# Fitting a minibinder to an aromatic surface ringed with charge

How do you cover a patch of oily side chains when charged ones stand all around it? Burying hydrophobic surface is usually favorable, but taking water away from a polar group is costly unless that group finds a new partner. Our target, a ubiquinol-cytochrome c chaperone domain-containing protein from Alphaproteobacteria, poses this problem to a 70-residue minibinder. Every structure and effect here comes from a computed assessment of the interface, not from measurement.

The target: MSKYIKQINTQEEILYNNILLLSRNKLFYTKFDLIDTFQNRILLIFIHISFIFIKIKQDNKDQMYKIFYQKMFDLIFNNIESNMREIGYGDSVINKNMRFLTKIFYNILLNCEKYKEMKVTAKNIFFNKYLEQNNIKNINNNKGIIEYFNEYVAFCFDLGSDSVLKGELKFNYK

The starting binder: LKEIIKEFKDLLQSIRKNSSNTMPDKLFERFRKIYERFARKKGLKITDKGLFRFMIKRYLLREGSKDEDE

Here is the predicted structure of the unmutated complex.
């Protein structure tokens, strides 16, 4: 009897899956009034992983995390590209979207670096710029999203770098 | 390669000093041009994944850390 070699997820795959679960929380669409679009789903992933990258960068005292960052990036972008192909996009459209998403991700990362120092008005501008919401509500109605990411950022600050590398991301928003 | 990577890091530092948290399209194209020169010197295919890898790697390196590609 041949034993099937179990596919054991790498630490990066475990972390990516946990980021994906957090980003897929229906709360964003049911209570925080985000429109459930492909772009909003991607940008929620970008925001969540950005705070993880920032935490590791602050704590990184050696180069072991370089491979981790590259593997996380590959997981995120390969899944996005795959999803576009499943929708039926051709190579030209996929390339244009990947270039656009690269710029957006870098901008999100730069903003997330300063997130703790932002006033509520700046946080509102940040979320309004990147996450599409129902236009019926007031443009400053990001209270839920701001509370969510304030708690998430505090959670990330308290993470040990070893926990991040093991993919341990047990954040629960009420 | 050192000069190209240094150019990228200097440009990134200038954004952090004086800019808003938003990168204009013109500035993103400068980063892209730097990546393209790096890729050509390395004999790598120029791709949007390669651009992102290049930018994120340099973003995540601590100031003063040795870059493997230098």
């Amino acid at each position: 009897m041949s034993k099937y070699i179990k596919q054991i997820n790498t630490q990066e795959e475990i972390l990516y899956n946990n980021i994906l679960l957090l980003s897929r929380n229906k709360l964003f669409y049911t209570k925080f009034d985000l429109i459930d679009t492909f772009q909003n789903r991607i940008l929620l992933i970008f925001i969540h992983i950005s705070f993880i990258f920032i935490k590791i960068k602050q704590d990184n005292k050696d180069q072991m995390y370089k491979i981790f960052y590259q593997k996380m990036f590959d997981l995120i972008f390969n899944n996005i590209e795959s999803n576009m192909r499943e929708i039926g996009y051709g190579d030209s459209v996929i390339n244009k979207n990947m270039r656009f998403l690269t710029k957006i991700f870098y901008n999100i990362l730069l903003n997330c670096e300063k997130y703790k120092e932002m006033k509520v008005t700046a946080k509102n501008i940040f979320f309004n710029k990147y996450l599409e919401q129902n236009n019926i509500k007031n443009i400053n109605n990001n209270k839920g999203i701001i509370e969510y990411f304030n708690e998430y950022v505090a959670f990330c600050f308290d993470l040990g770098s070893d926990s991040v590398l093991k993919g341990e991301l047990k954040f629960n928003y009420k | 390669l050192k000069e190209i990577i240094k150019e990228f890091k200097d440009l990134l530092q200038s954004i952090r000093k004086n800019s808003s948290n938003t990168m204009p399209d013109k500035l993103f194209e400068r980063f892209r041009k730097i990546y393209e020169r790096f890729a050509r010197k390395k004999g790598l295919k120029i791709t949007d994944k390669g651009l992102f890898r290049f930018m994120i790697k340099r973003y995540l390196l601590r100031e003063g850390s040795k870059d493997e590609d230098e």

The binder's third helix lies against target residues Y69, F73, F77, F105 and Y106, while its other two helices and its loops reach charged neighbors. We compare each variant with the working design, meaning the best one so far.

## The third helix and its supports

We begin with the swap F52L in helix 3, where the phenylalanine touches target F73, F77, T102 and F105. Predicted affinity is about the same, so the start remains our working design. Leucine loses F73 but keeps the others, suggesting that an aromatic ring is dispensable here.

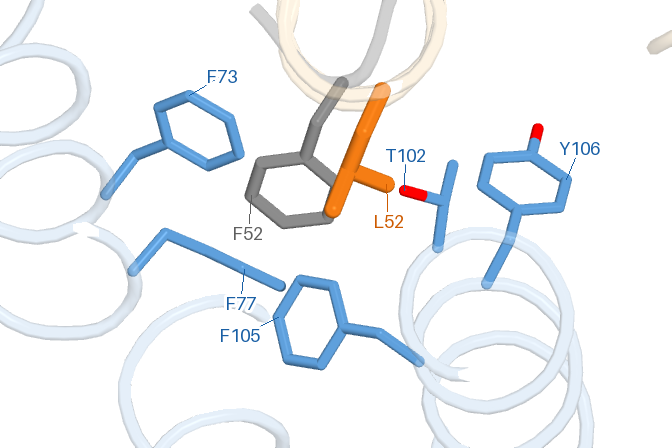
F52L, with the old side chain in gray, the new one in orange, and target F73, F77, T102 and F105 in blue. Only one of the repeated predictions is pictured each time, with dashes for its possible hydrogen bonds; the text follows the consensus of the predictions, so the two can differ.

Next, L12P in helix 1 comes with F28K in helix 2. The leucine rests on target Y106, the phenylalanine on target T102 and K103. The pair is predicted to weaken binding, and the binder can no longer be placed reliably. Proline may disrupt the helix, or lysine may be repelled by target K103.

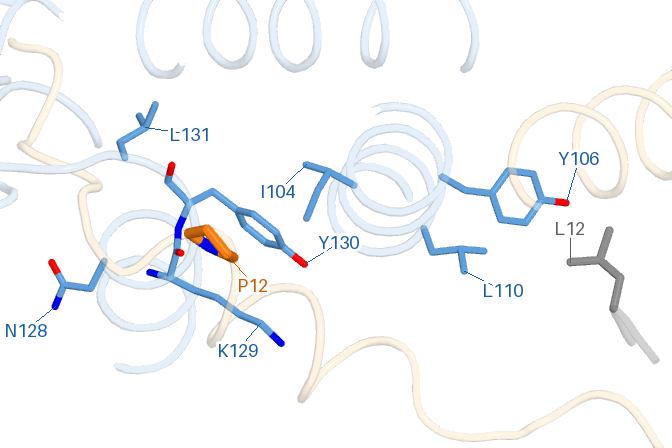
L12P, with the variant laid onto the earlier design's pose, near target Y106, L110 and Y130.

N21G removes a side chain from the loop after helix 1. The asparagine touches target K114, and its backbone hydrogen-bonds to target N111. Expected affinity hardly moves, and the swap is not kept. Glycine bonds through its backbone to target Y130 instead, so the loop seems able to adjust.

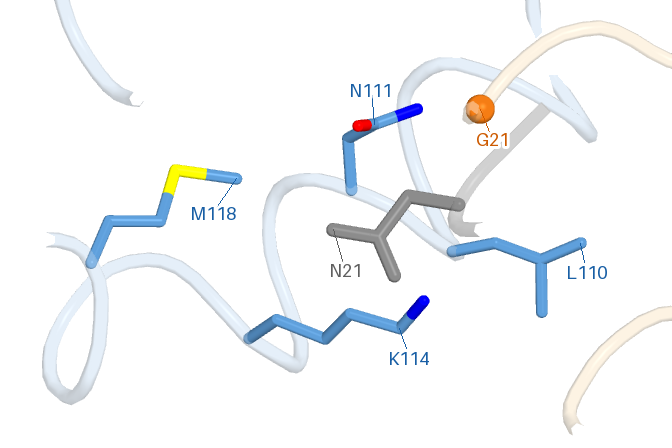
N21G beside target L110, N111, K114 and M118.

Now take M23L with L60I. The methionine meets target Y106 and makes a backbone hydrogen bond to target N107, while the leucine meets target Y69. Binding is predicted to stay much the same, and neither swap is retained. Both replacements preserve those contacts, as similar hydrophobic residues often can.

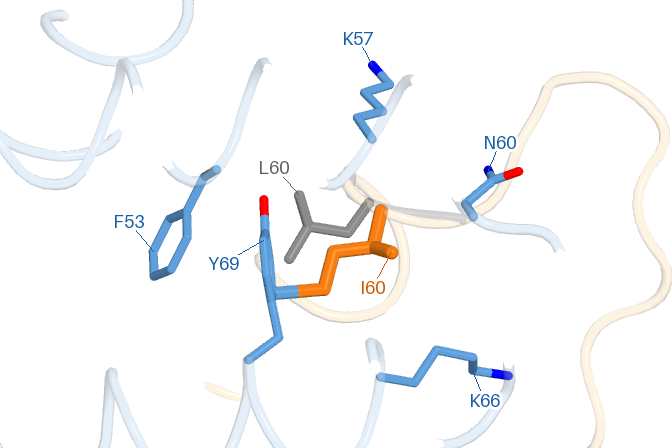
L60I among target F53, K57, K66 and Y69.

D25A removes helix 2's salt bridge to target K103, and I56E replaces a helix 3 residue that leans on target Y106. Predicted affinity decreases. With no dependable arrangement of the complex to inspect, we can only suspect the lost bridge, the cost of burying a carboxylate among aromatic rings, or both.

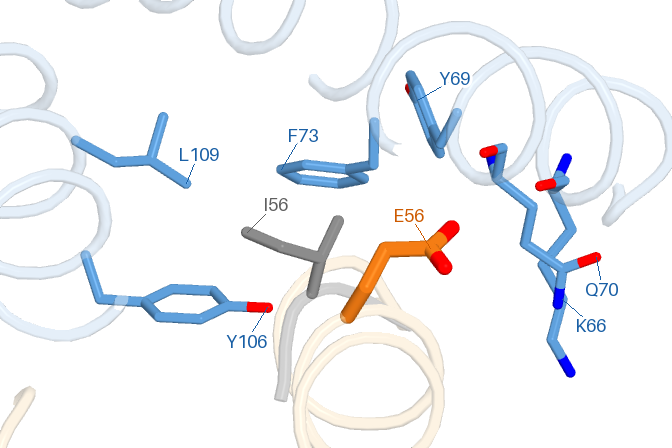
I56E with target Y69, F73, Y106 and L109.

F52R changes the phenylalanine lying against target F73, F77, T102 and F105, while S65E changes a tail serine with no steady partner. Together they are expected to enhance affinity, and this becomes the working design. Binder R52 keeps all but F105 and adds a backbone hydrogen bond to target Y106; binder E65 forms a salt bridge with target K66. Arginine's hydrocarbon stem may stand in for the ring, though either swap could supply the gain.

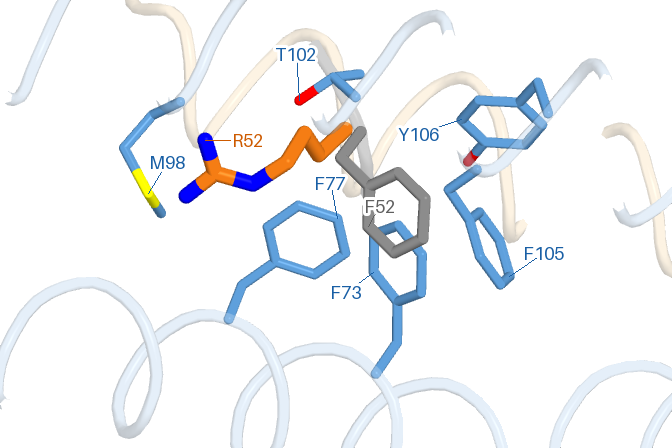
F52R against target F73, F77, T102 and Y106.

## The charged rim and the end of the third helix

N21V comes paired with R32E. The asparagine now contacts target L110, N111 and K114, and the helix 2 arginine sits near a like charge, target R99. This variant is predicted to weaken binding. Valine keeps those neighbors but loses a hydrogen bond to the target L110 backbone. Binder E32 pairs with target R99 while binder D48 lets go of it, so the new salt bridge may merely displace an old one.

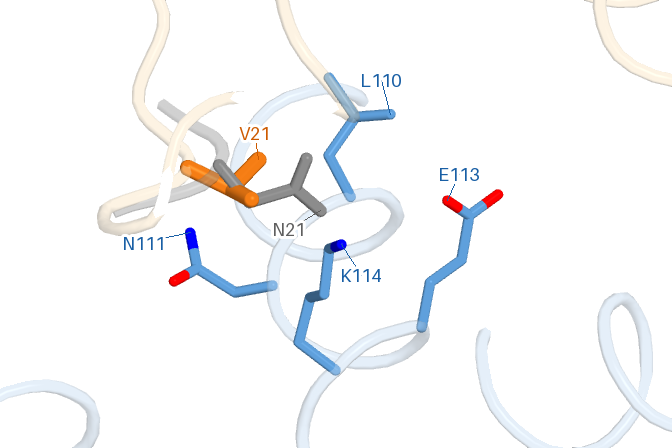
N21V near target L110, N111 and K114.

Consider Y59Q with R62S. The tyrosine, late in helix 3, touches target K57 and L109 and hydrogen-bonds to target E113; the tail arginine bonds to target K57 and N60. Predicted affinity falls. Glutamine reaches target Y106 and L109 but not E113, and serine touches only target K61. Losing the ring's surface or the arginine's bonds could explain it.

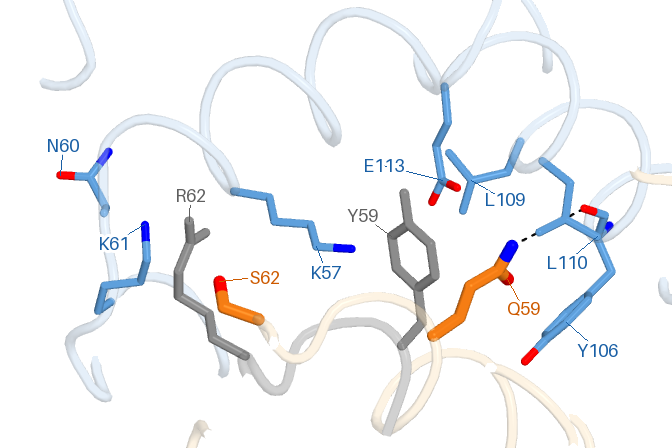
Y59Q and R62S with target K57, N60, K61, Y106, L109 and E113.

Y59F alone removes just the hydroxyl from that same tyrosine, the partner of target E113. Predicted affinity increases greatly, and we carry the swap forward. Phenylalanine keeps the backbone bond to target K57 and settles against target Y106, L109 and L110. Freed of its polar group, the ring apparently finds a hydrophobic seat worth more than the hydrogen bond.

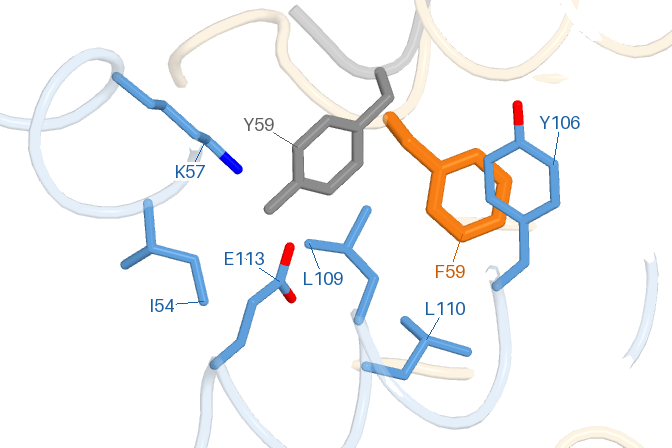
Y59F among target K57, Y106, L109, L110 and E113.

## The aromatic patch and the first loop

R52V and R53A shorten neighboring arginines. The first covers target F73, F77 and T102; the second contacts target Q70 and forms a salt bridge with target D74. The combination is expected to reduce affinity sharply. Valine touches target F77, T102 and F105 but misses F73, and alanine only grazes the surface. Both reach and charge are lost, and either may matter.

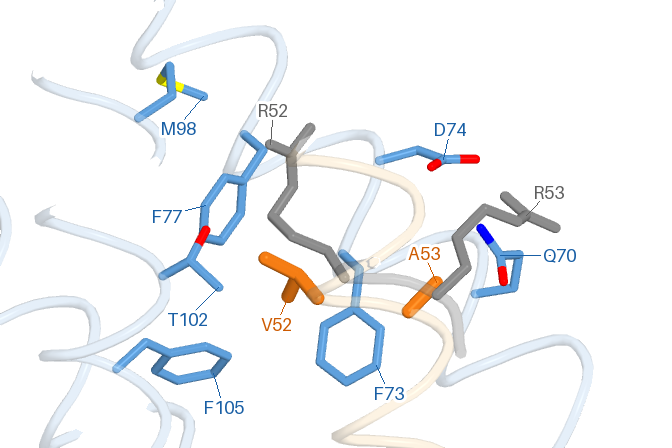
R52V and R53A facing target Q70, F73, D74, F77 and T102.

In the next variant, N21Y alters the loop's contact with target K114, and F28N replaces the ring lying on target T102 and K103. Binding is predicted to weaken greatly. Tyrosine spreads over target N111, K114 and M118, while binder N28 retains only K103. Lost hydrophobic cover from helix 2 is a plausible cause, though the bulkier loop may contribute.

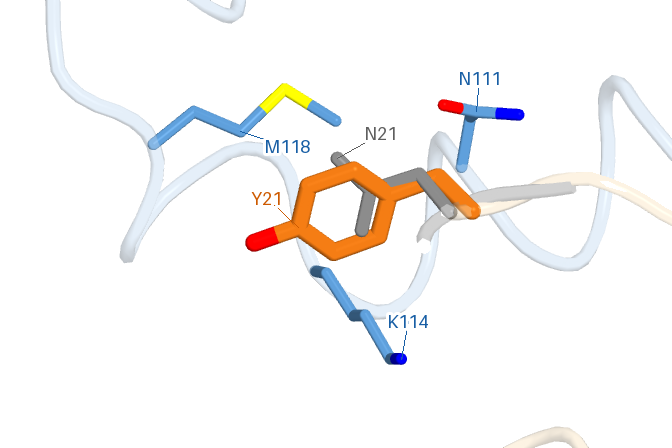
N21Y beside target N111, K114 and M118.

S20Y and I56Y introduce tyrosines at a loop serine without a regular contact and at the isoleucine now touching target F53, F73, F105 and Y106. Predicted affinity holds level, so the working design stands. Binder Y20 reaches target M118, and binder Y56 shifts toward target Y69 and Q70, bonding to their backbones. Those gains may offset its lost packing against target F105 and Y106.

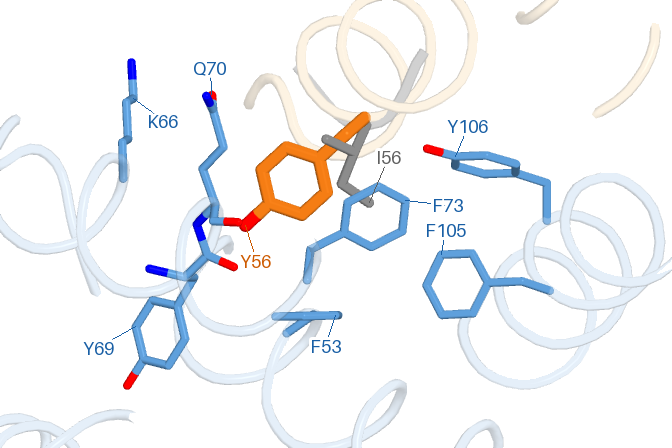
I56Y surrounded by target F53, Y69, Q70, F73 and Y106.

I56V trims that same isoleucine, while L61R replaces a tail leucine that only brushes target K57 and K66. These swaps are expected to reduce affinity. Valine holds target F73 and Y106 but loses F53 and F105, and the arginine scarcely engages. The smaller residue may leave the aromatic patch underfilled.

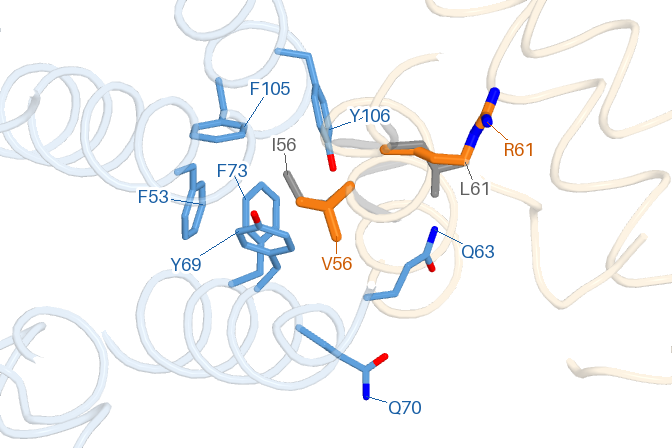
I56V and L61R with target F53, Q63, F73, F105 and Y106.

What about N21S with K49E? The asparagine rests against target K114, and the helix 3 lysine makes only glancing contact with target D74. Expected affinity is essentially unchanged, and we keep neither. Serine adds a hydrogen bond to target K114, while glutamate brings a like charge near target D74. The effects may cancel, or both may be small.

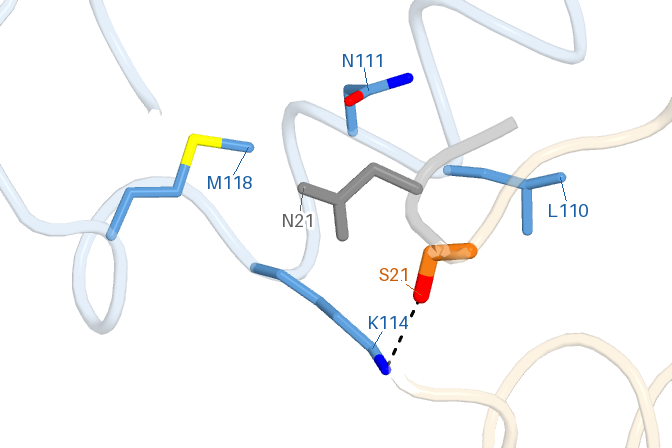
N21S near target N111, K114 and M118.

N18S changes a loop residue whose backbone bonds to target K114, and I56L moves the branch in the side chain touching target F53, F73, F105 and Y106. This pair is predicted to strengthen binding, and both swaps enter the working design. Serine preserves the backbone bond, while leucine trades target F105 for Y69. A better fit among the rings is plausible, although the serine's share is unknown.

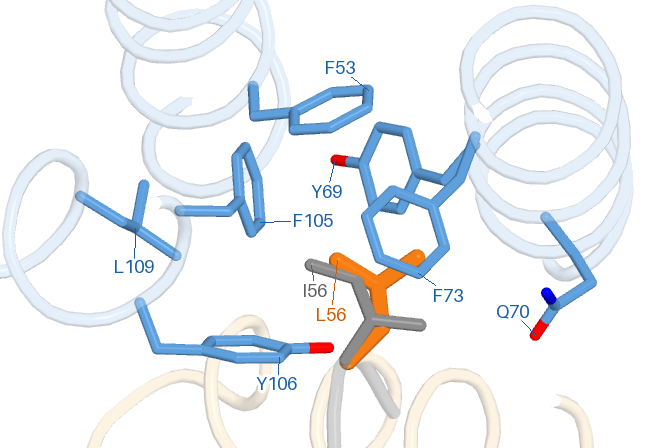
I56L among target F53, Y69, F73, F105 and Y106.

## Along the face of the third helix

F59M puts a flexible chain in place of the ring seated on target Y106, L109 and L110. Predicted affinity decreases. Methionine touches the same residues, so its partners alone do not explain the result. A rigid, flat ring may simply fill the space better.

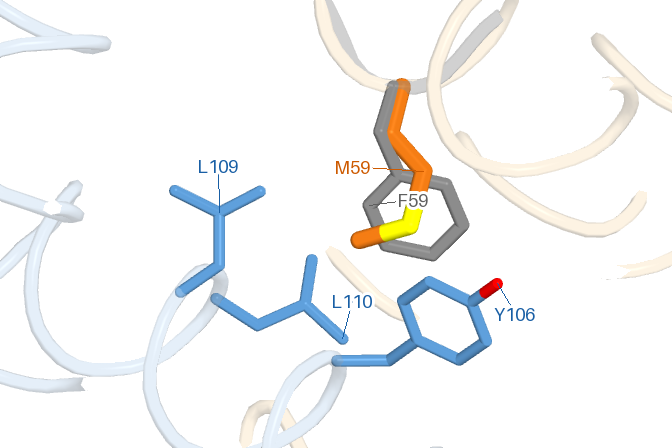
F59M against target Y106, L109 and L110.

N21Y now accompanies L56I. The asparagine hydrogen-bonds to target N111 and K114, and the leucine contacts target F53, Y69, F73 and Y106. The variant is expected to reduce affinity. Tyrosine loses the bond to target K114, as does binder S18, and isoleucine exchanges target Y69 for F105. This fits a preference for leucine, a small loop residue, or both.

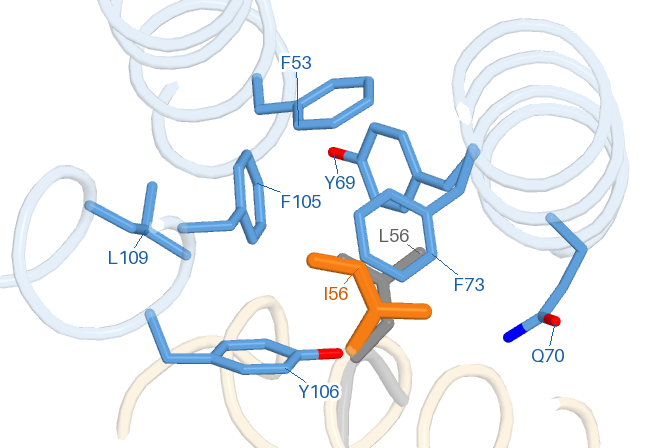
L56I with target F53, Y69, F73, F105 and Y106.

D48Q and R53K alter two salt bridges from helix 3, to target R99 and D74 respectively. Predicted binding stays about the same, and the working design is unchanged. Glutamine hydrogen-bonds to the backbones of target N95 and R99, perhaps making up for its lost charge. Lysine keeps the bridge to target D74 and bonds to target Q70.

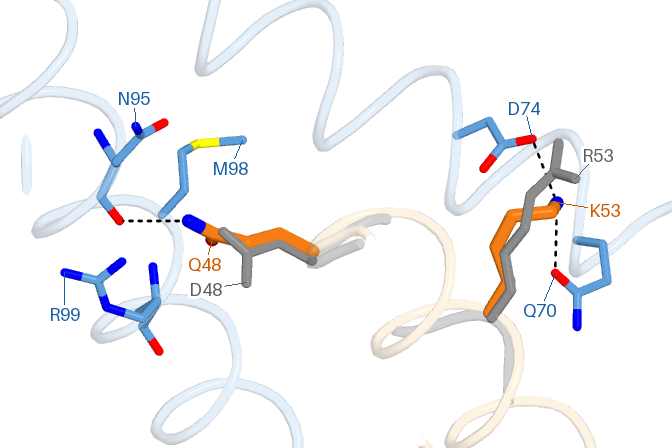
R53K and D48Q beside target Q70, D74, N95 and R99.

## The whole interface

The best design overall carries N18S, F52R, I56L, Y59F and S65E, and its predicted affinity is far higher than the start's.

Its sequence: LKEIIKEFKDLLQSIRKSSSNTMPDKLFERFRKIYERFARKKGLKITDKGLRRFMLKRFLLREGEKDEDE

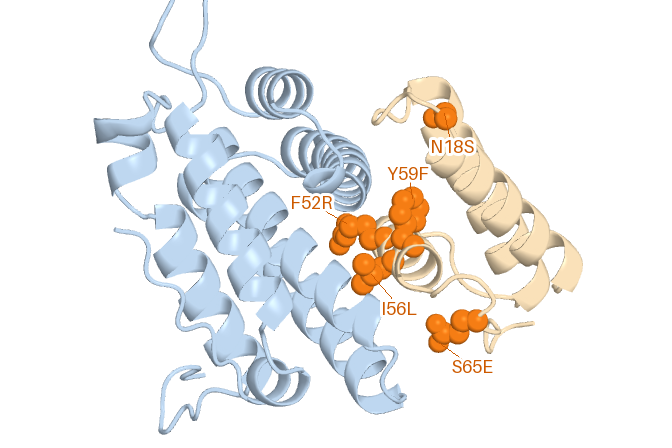
The final complex, with the target in pale blue, the binder in pale orange, and side chains that differ from the start as orange spheres.

So what does this target want? The predictions favor a hydrophobic face on helix 3, formed by binder positions 55, 56, 59 and 60. The clearest preference is at 59, where single swaps put phenylalanine ahead of both tyrosine and methionine. Paired swaps point, less firmly, to leucine at 56. Position 52 accepts phenylalanine, leucine or arginine, each offering a substantial hydrocarbon surface.

Around that face, the favored design has a positive residue at binder 53 for target D74, glutamate at binder 65 for target K66, and phenylalanine at binder 28 over target T102 and K103. Binder position 21 tolerates asparagine, serine or glycine.

Although paired swaps leave the blame uncertain, the predictions favor avoiding proline in helix 1, polar replacements at binder 28 or 59, valine or tyrosine at 21, glutamate or valine at 56, and shortening 52 and 53 together. They favor covering the hydrophobic patch closely, since an extra hydrogen bond or salt bridge at the rim does not reliably raise predicted affinity.